The starting design is a 65-residue minibinder that lays a helix and a strand against its target, a polyketide cyclase / dehydrase and lipid transport protein from Bradymonadales.

Target sequence: MALRYTLSHHVNAPPEAVFAAMLDIEGFGAWMENFVRVERLDEGEVGPGSSWREVRNIMGREGAEVFEVRSMEANRRLELYVDGKKGTTGRGEYRYVYELEARDGGTDVQLHGEMEMGAIFNLFGRLMLPMFKKMVRKDLEALARYVERKGQA

Starting binder: MIKVDVKNKDGKTYIKVTLTIEHKGKEKSFTYKLKADKILNPEEIIYYVIFAVYFLVSRAVDYIQ

Co-folded model of the target and the binder:
């Protein structure tokens, strides 16, 4: 039914720095892979209900997804939701739960991903999963490098 | 029927995927184009094709409904 995966990465920066970068929506272009643009869809301080449209170049085409913050616990957990009908895929629901744990002066980041597109289209997700995981891992590594460099300035 | 065309030019890969279906006695085709800024190996081409087929099948399903 739903397709699930987990990725982890250690960042040599405190959870506060990692979490701040994850919520700095207007700064995403400084680190995100294949970034084109981002548009905040609401106003005010980022918290549950906040949303943005994120556009990336995927395989030579612009792909857009609308992200919504479902829940957050400062410096510890961020839950993001994507309604696929609002984006380029046109289908499915996607959930990303980031958990941050302070470790050895840095942060262990775990990402729990989930996607559901219905029985027929879930097959495509299953076939593409290794590529999706690779793309997400590259983003986590880019975030880590960005936050680590920023802490050195 | 799915037709895949791969062309390499100037260090880039261009992929065109065409899905042709028959619905109520009529033939209908859908095309999806992708590009990479490098020469793709066979495994990478397979992922590009799967990606394209998702969108083509999605369009075909919408067309039939």
């Amino acid at each position: 039914m739903a397709l699930r995966y987990t990725l982890s990465h250690h960042v040599n920066a405190p959870p506060e720095a990692v979490f701040a970068a994850m919520l700095d929506i207007e700064g995403f272009g400084a680190w995100m892979e294949n970034f084109v643009r981002v548009e905040r869809l609401d106003e005010g301080e980022v918290g549950p209900g906040s949303s943005w449209r994120e556009v990336r170049n995927i395989m030579g085409r612009e792909g857009a997804e609308v992200f919504e913050v479902r829940s957050m616990e400062a410096n510890r957990r961020l839950e993001l939701y994507v309604d696929g009908k609002k984006g380029t895929t046109g289908r499915g629901e996607y959930r990303y739960v980031y958990e941050l744990e302070a470790r050895d002066g840095g942060t262990d980041v775990q990402l729990h991903g989930e996607m559901e597109m219905g029985a027929i289209f879930n097959l495509f997700g299953r076939l593409m999963l290794p590529m999706f995981k690779k793309m997400v891992r590259k983003d986590l590594e880019a975030l880590a490098r960005y936050v680590e460099r920023k802490g050195q300035a | 029927m799915i037709k895949v065309d791969v062309k390499n030019k100037d260090g880039k890969t261009y992929i065109k995927v065409t899905l042709t279906i028959e619905h109520k006695g009529k033939e209908k085709s859908f095309t999806y184009k992708l590009k990479a800024d490098k020469i793709l190996n066979p495994e990478e081409i397979i992922y590009y094709v799967i990606f394209a087929v998702y969108f083509l099948v999605s369009r075909a399903v919408d067309y039939i409904q």

All structures and shifts in binding described here come from computation, not experiment.

The binder's third strand runs beside target M59, G60 and R61, held by backbone hydrogen bonds from K33 and K35. On the binder's helix, Y47, I50, V53, Y54 and V57 cover a hydrophobic helical patch that includes target F121, F124, L127 and M128, while Y48 and F51 lean on target M59. Farther along, binder S58 and D62 make polar contacts with target R91. Each variant is built from the best design so far, called the parent, and compared with it.

What does Y32E+Y54L+V57A do to the starting design?

Result: It is predicted to destabilize the complex. On the strand, E32 trades a hydrogen bond to target R61 for a salt bridge. On the helix, L54 loses target T89 and A57 loses target F124. Thinner coverage by these smaller side chains may outweigh the contacts gained elsewhere.

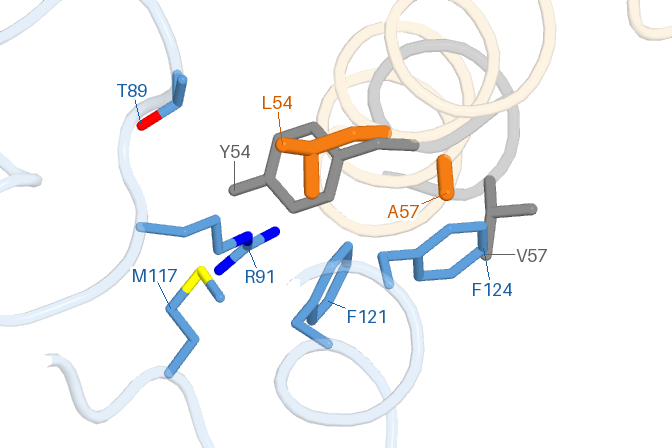
Y54L and V57A near target T89, R91, M117, F121 and F124, with old side chains gray, new ones orange and target residues blue. Only one of the repeated predictions is pictured each time, with dashes for its possible hydrogen bonds; the text goes by what most predictions agree on, which may be fewer bonds.

How does Y32I+F51Y compare with the parent?

Result: Predicted stability is about the same, and the parent stays. I32 still rests against target R61 without the tyrosine's hydrogen bond, which suggests that bond is dispensable. In the helix, Y51 meets the same target residues as phenylalanine: I58, M59 and M128.

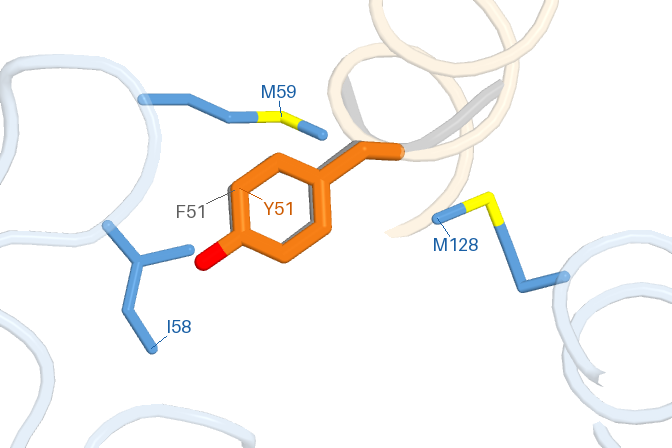
F51Y beside target I58, M59 and M128.

What follows from L34F+F51Y+Y54R?

Result: These changes are predicted to destabilize the complex severely. The binder cannot be placed reliably, so its new contacts are unknown. In the parent, L34 lies against target M59 and R61, and Y54 against target F121 and F124. Extra bulk on the strand or a charge beside those rings could be responsible.

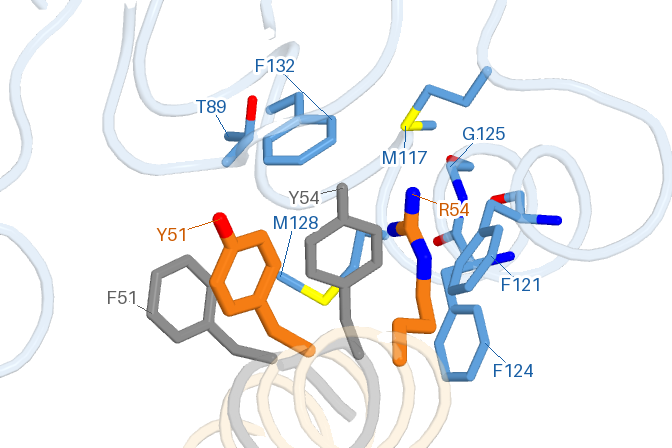
Y54R and F51Y overlaid on the parent's pose, near target T89, M117, F121, F124 and M128.

How does the helix respond to I50L+F51Y+F55L?

Result: The combination is predicted to destabilize the complex. L50 and Y51 keep their predecessors' partners, but L55 holds target T89 without reaching T88. Binder Y54 also loses its hydrogen bond to T89, and V57 slips from target F124. With other contacts gained, no single cause stands out.

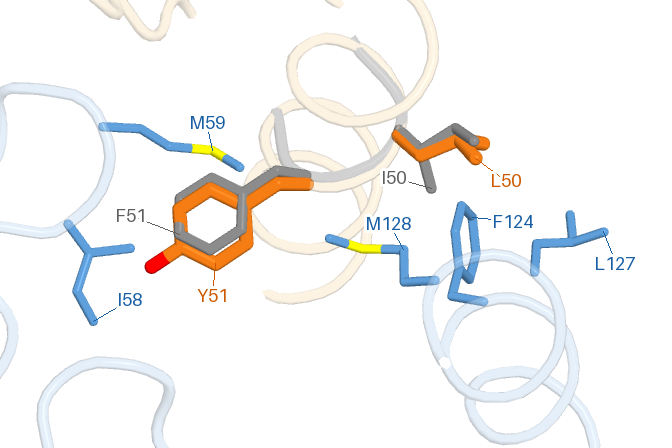
F51Y and I50L with target I58, M59, F124, L127 and M128.

What is the effect of L34F+Y48F+F51V?

Result: Strong destabilization is predicted, and no dependable arrangement of the two chains emerges. All three original residues touch target M59. Enlarging one while shrinking another to valine may spoil the fit around that methionine.

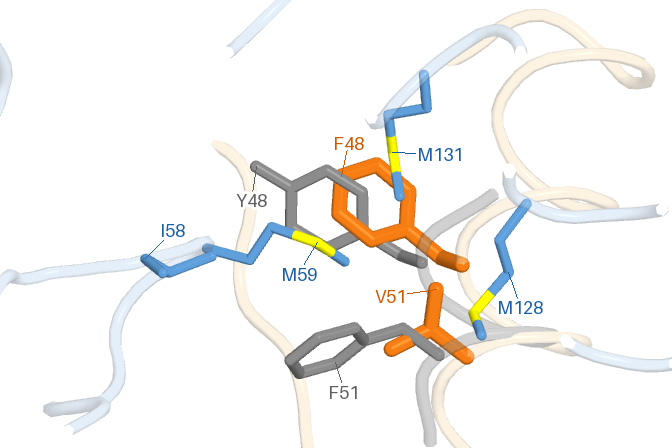
F51V and Y48F near target I58, M59, M128 and M131.

What happens with F55A+V57E?

Result: The pair is predicted to destabilize the complex greatly, leaving the binder's position uncertain. Alanine removes the ring that lies on target T88 and T89. Glutamate puts a charge where valine meets target F121 and F124, and burying it there would probably be costly.

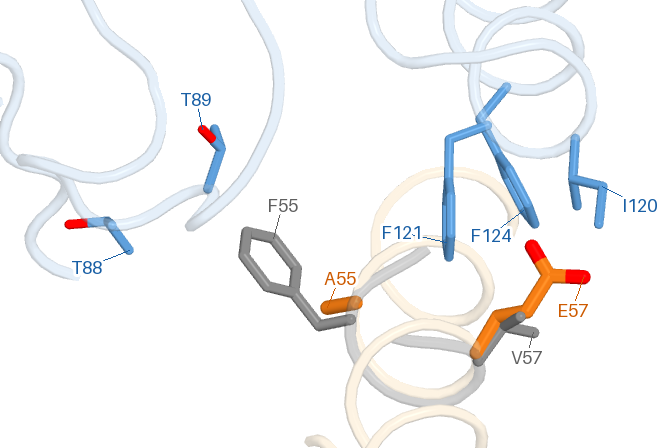
V57E and F55A superimposed on the parent's pose, with target T88, T89, I120, F121 and F124.

How does Y32F+V53I+F55H fare?

Result: A less stable complex is predicted. F32 stays against target R61 but cannot make the hydroxyl's hydrogen bond, I53 keeps target F124, and H55 loses target T88. As in the F55L variant, binder Y54 gives up its bond to target T89 and V57 leaves F124, hinting at a similar shift of the helix.

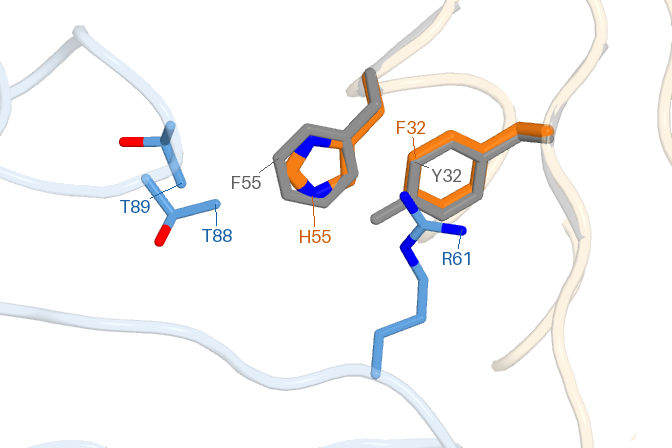
F55H and Y32F beside target R61, T88 and T89.

What comes of Y47Q+V57L+D62W?

Result: This variant is predicted to destabilize the complex sharply, and its contacts cannot be read with confidence. In the parent, Y47 covers target M128, P130 and M131, while D62 forms a salt bridge with target R91. Replacing both may loosen the two ends of the helix's binding face, so little can be concluded about V57L.

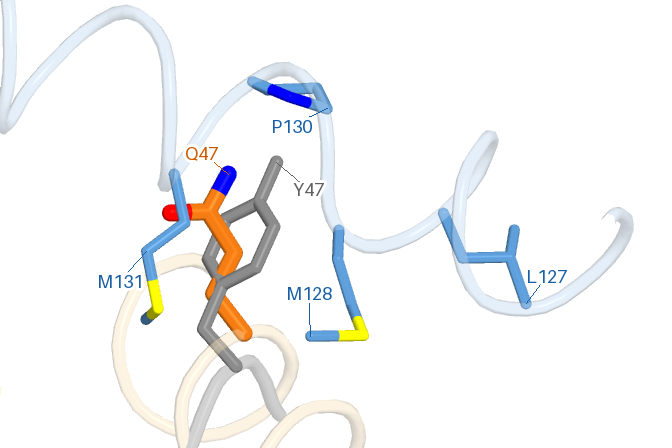
Y47Q near target L127, M128, P130 and M131.

Where does Y32I+K35S+Y54F leave the design?

Result: It is predicted to stabilize the complex and becomes the parent. I32 remains on target R61, and S35 preserves the backbone bonds to target M59 and G60, which need no particular side chain. F54 gives up the hydrogen bond to target T89 but adds R91 and M117 to its packing partners. Binder S58 and R59 now bond to the T89 backbone, although F55 lets go of that loop. Removing the hydroxyl may let the ring at 54 settle better, but the three changes are not tested separately.

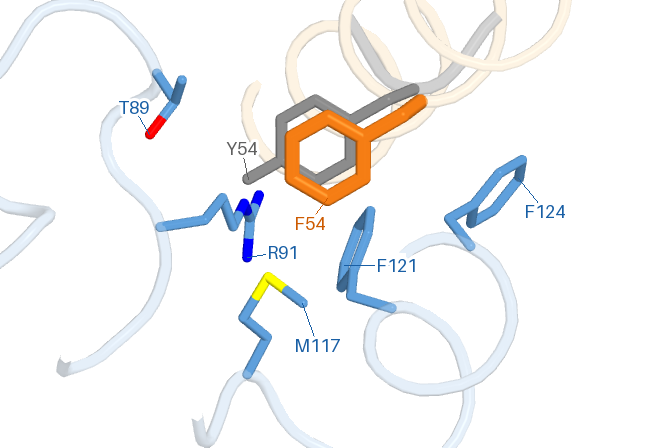
Y54F among target T89, R91, M117, F121 and F124.

What does I32E+L34F+F54L do to this parent?

Result: The prediction is a large loss of stability. E32 forms a salt bridge with target R61 and F34 keeps leucine's partners, but binder K33 loses its backbone bond to R61. L54 retains only target F121 and F124, dropping T89, R91 and M117. Leucine seems too small to span this site.

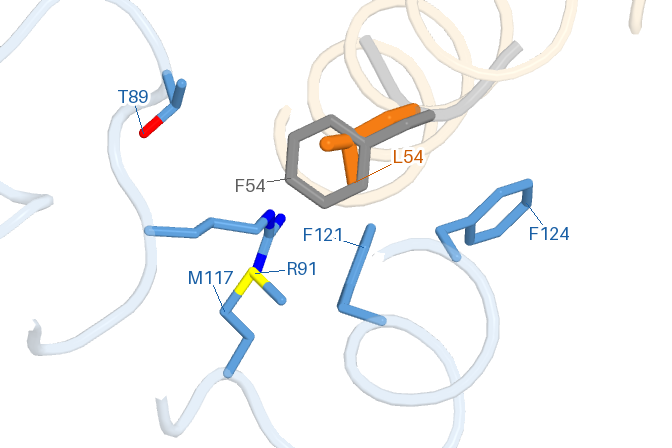
F54L with target T89, R91, M117, F121 and F124.

How does F54Y+S58E turn out?

Result: Together they are predicted to destabilize the complex. The restored tyrosine touches only target F121 and F124. E58 gains a salt bridge with target R91 but forfeits serine's hydrogen bonds to T89 and R91. A short polar side chain may suit this loop better than a long charged one.

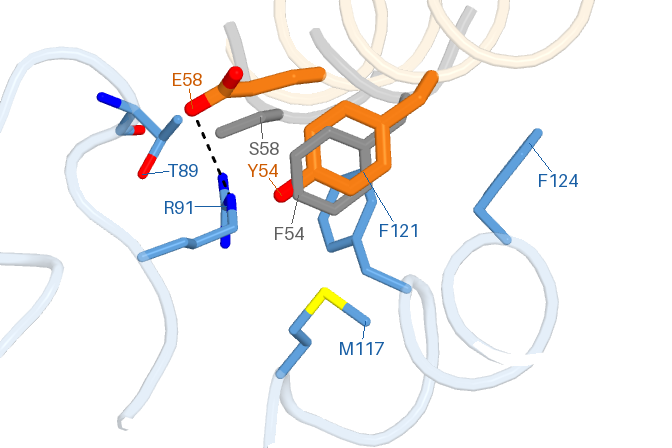
F54Y and S58E near target T89, R91, M117, F121 and F124.

What is the outcome of I50L+V57L?

Result: The two leucines are predicted to stabilize the complex, and both are carried forward. L50 keeps target L127 and M128 and also reaches F124, while L57 stays on target F121. Binder F55 and R59 pick up target T88, though K33 and S58 lose hydrogen bonding. Fuller hydrophobic packing may help, as may leucine's greater preference for helices over the beta-branched residues it replaces.

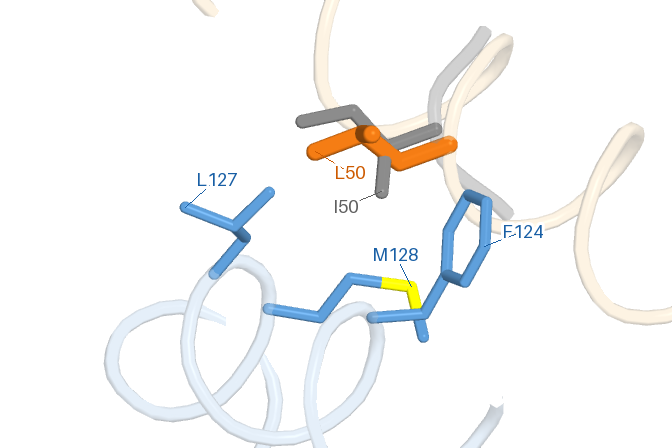
I50L beside target F124, L127 and M128.

How does S35E+L57H+R59T affect the interface?

Result: It is predicted to destabilize the complex heavily, with no trustworthy placement of the binder. Histidine brings polarity to the contact with target F121, and threonine replaces an arginine that bonds to the backbone of target T88 and T89. Either could matter. Binder position 35 interacts through its backbone, so glutamate's role is unclear.

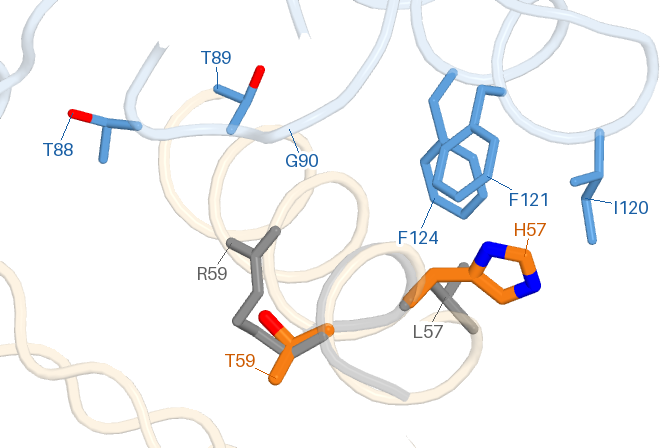
R59T and L57H mapped onto the parent's pose, near target T88, T89, G90, I120, F121 and F124.

What happens when the parent takes F51Y+R59P?

Result: A much less stable complex is predicted. Y51 adds target I58 and M128 to its contact with M59, but P59 makes no lasting contact, and binder F54 loses target R91, F124 and M128. Proline lacks the backbone hydrogen that a helix needs, so it plausibly distorts the binding face.

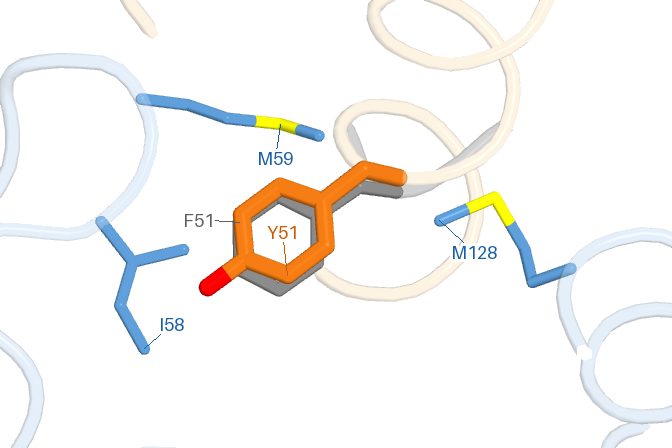
F51Y against target I58, M59 and M128.

What about I2L+I45T+R59D?

Result: This set is predicted to destabilize the complex markedly. Binder positions 2, in the first strand, and 45, in the helix, have no persistent target contact before or after, though they could affect the fold. D59 loses arginine's bonds to the backbone of target T88 and T89, and binder F54 leaves T89. A short acidic side chain may be a poor match for the loop's carbonyl oxygens.

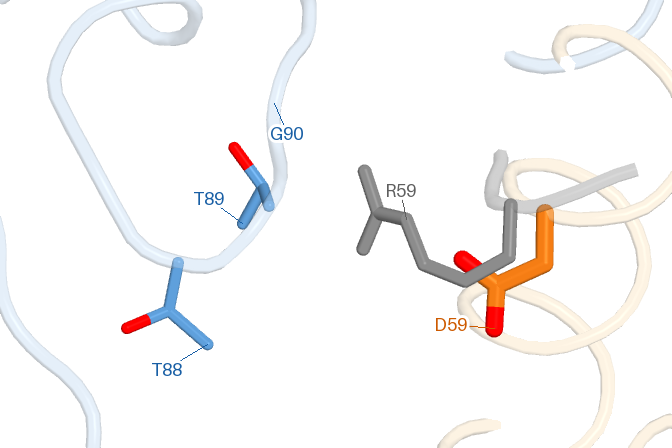
R59D near target T88, T89 and G90.

How does F51Y+F55L+V61L compare with the parent?

Result: It is predicted to stabilize the complex, and all three changes are kept. Y51 touches target I58 as well as M59, L55 moves from target T88 to T89, and L61 stays on target R91 and F121. Binder S58 regains a hydrogen bond to R91, while R59 loses its bonds to the loop and sits near the like-charged target R61. These mixed contacts do not fully explain the gain. F51Y and F55L also occur together in an earlier, destabilizing variant, so V61L or the altered parent may make the difference.

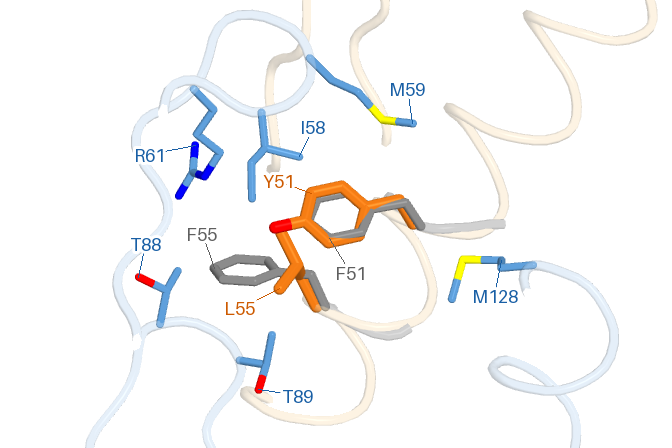
F51Y and F55L with target I58, M59, R61, T88, T89 and M128.

The best design overall carries Y32I+K35S+I50L+F51Y+Y54F+F55L+V57L+V61L. Its interface is modelled with confidence, and its complex is predicted to be far more stable than the starting one.

Final binder: MIKVDVKNKDGKTYIKVTLTIEHKGKEKSFTIKLSADKILNPEEIIYYVLYAVFLLLSRALDYIQ

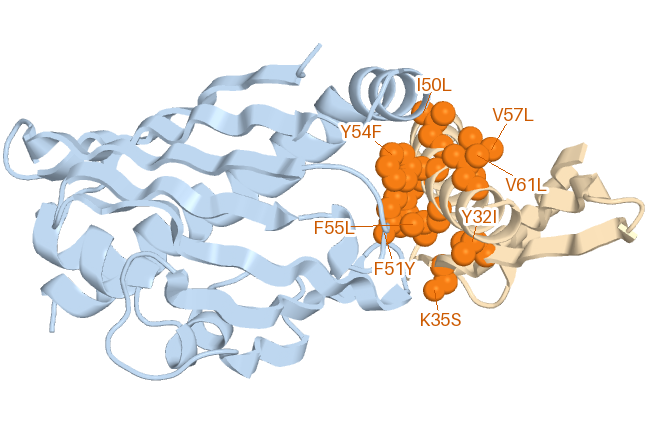
The whole final complex, with the target pale blue, the binder pale orange and side chains that differ from the start as orange spheres.

Against this target, the predictions favor a hydrophobic helix face over target F121, F124, L127 and M128. Binder position 54 is central and does best as phenylalanine, with leucines at 50, 57 and 61 and with Y47 and V53 retained. An aromatic ring at 51 suits target I58 and M59, and leucine at 55 can serve against T89. Near target R91, the favored binder keeps a small hydrogen-bonding serine at 58 and an acidic residue at 62. Its strand supplies backbone bonds at 35, with I32 and L34 lying against target R61.

The predictions disfavor variants with leucine or arginine at binder position 54, small or polar residues at 55 or 57, valine at 51, or phenylalanine at 34. Every variant that replaces R59 also fares badly, even though that arginine's hydrogen bonds are absent from the best design, and new salt bridges do not rescue variants that lose packing at 54. Because every change is tested alongside others, these preferences are inferences from combinations.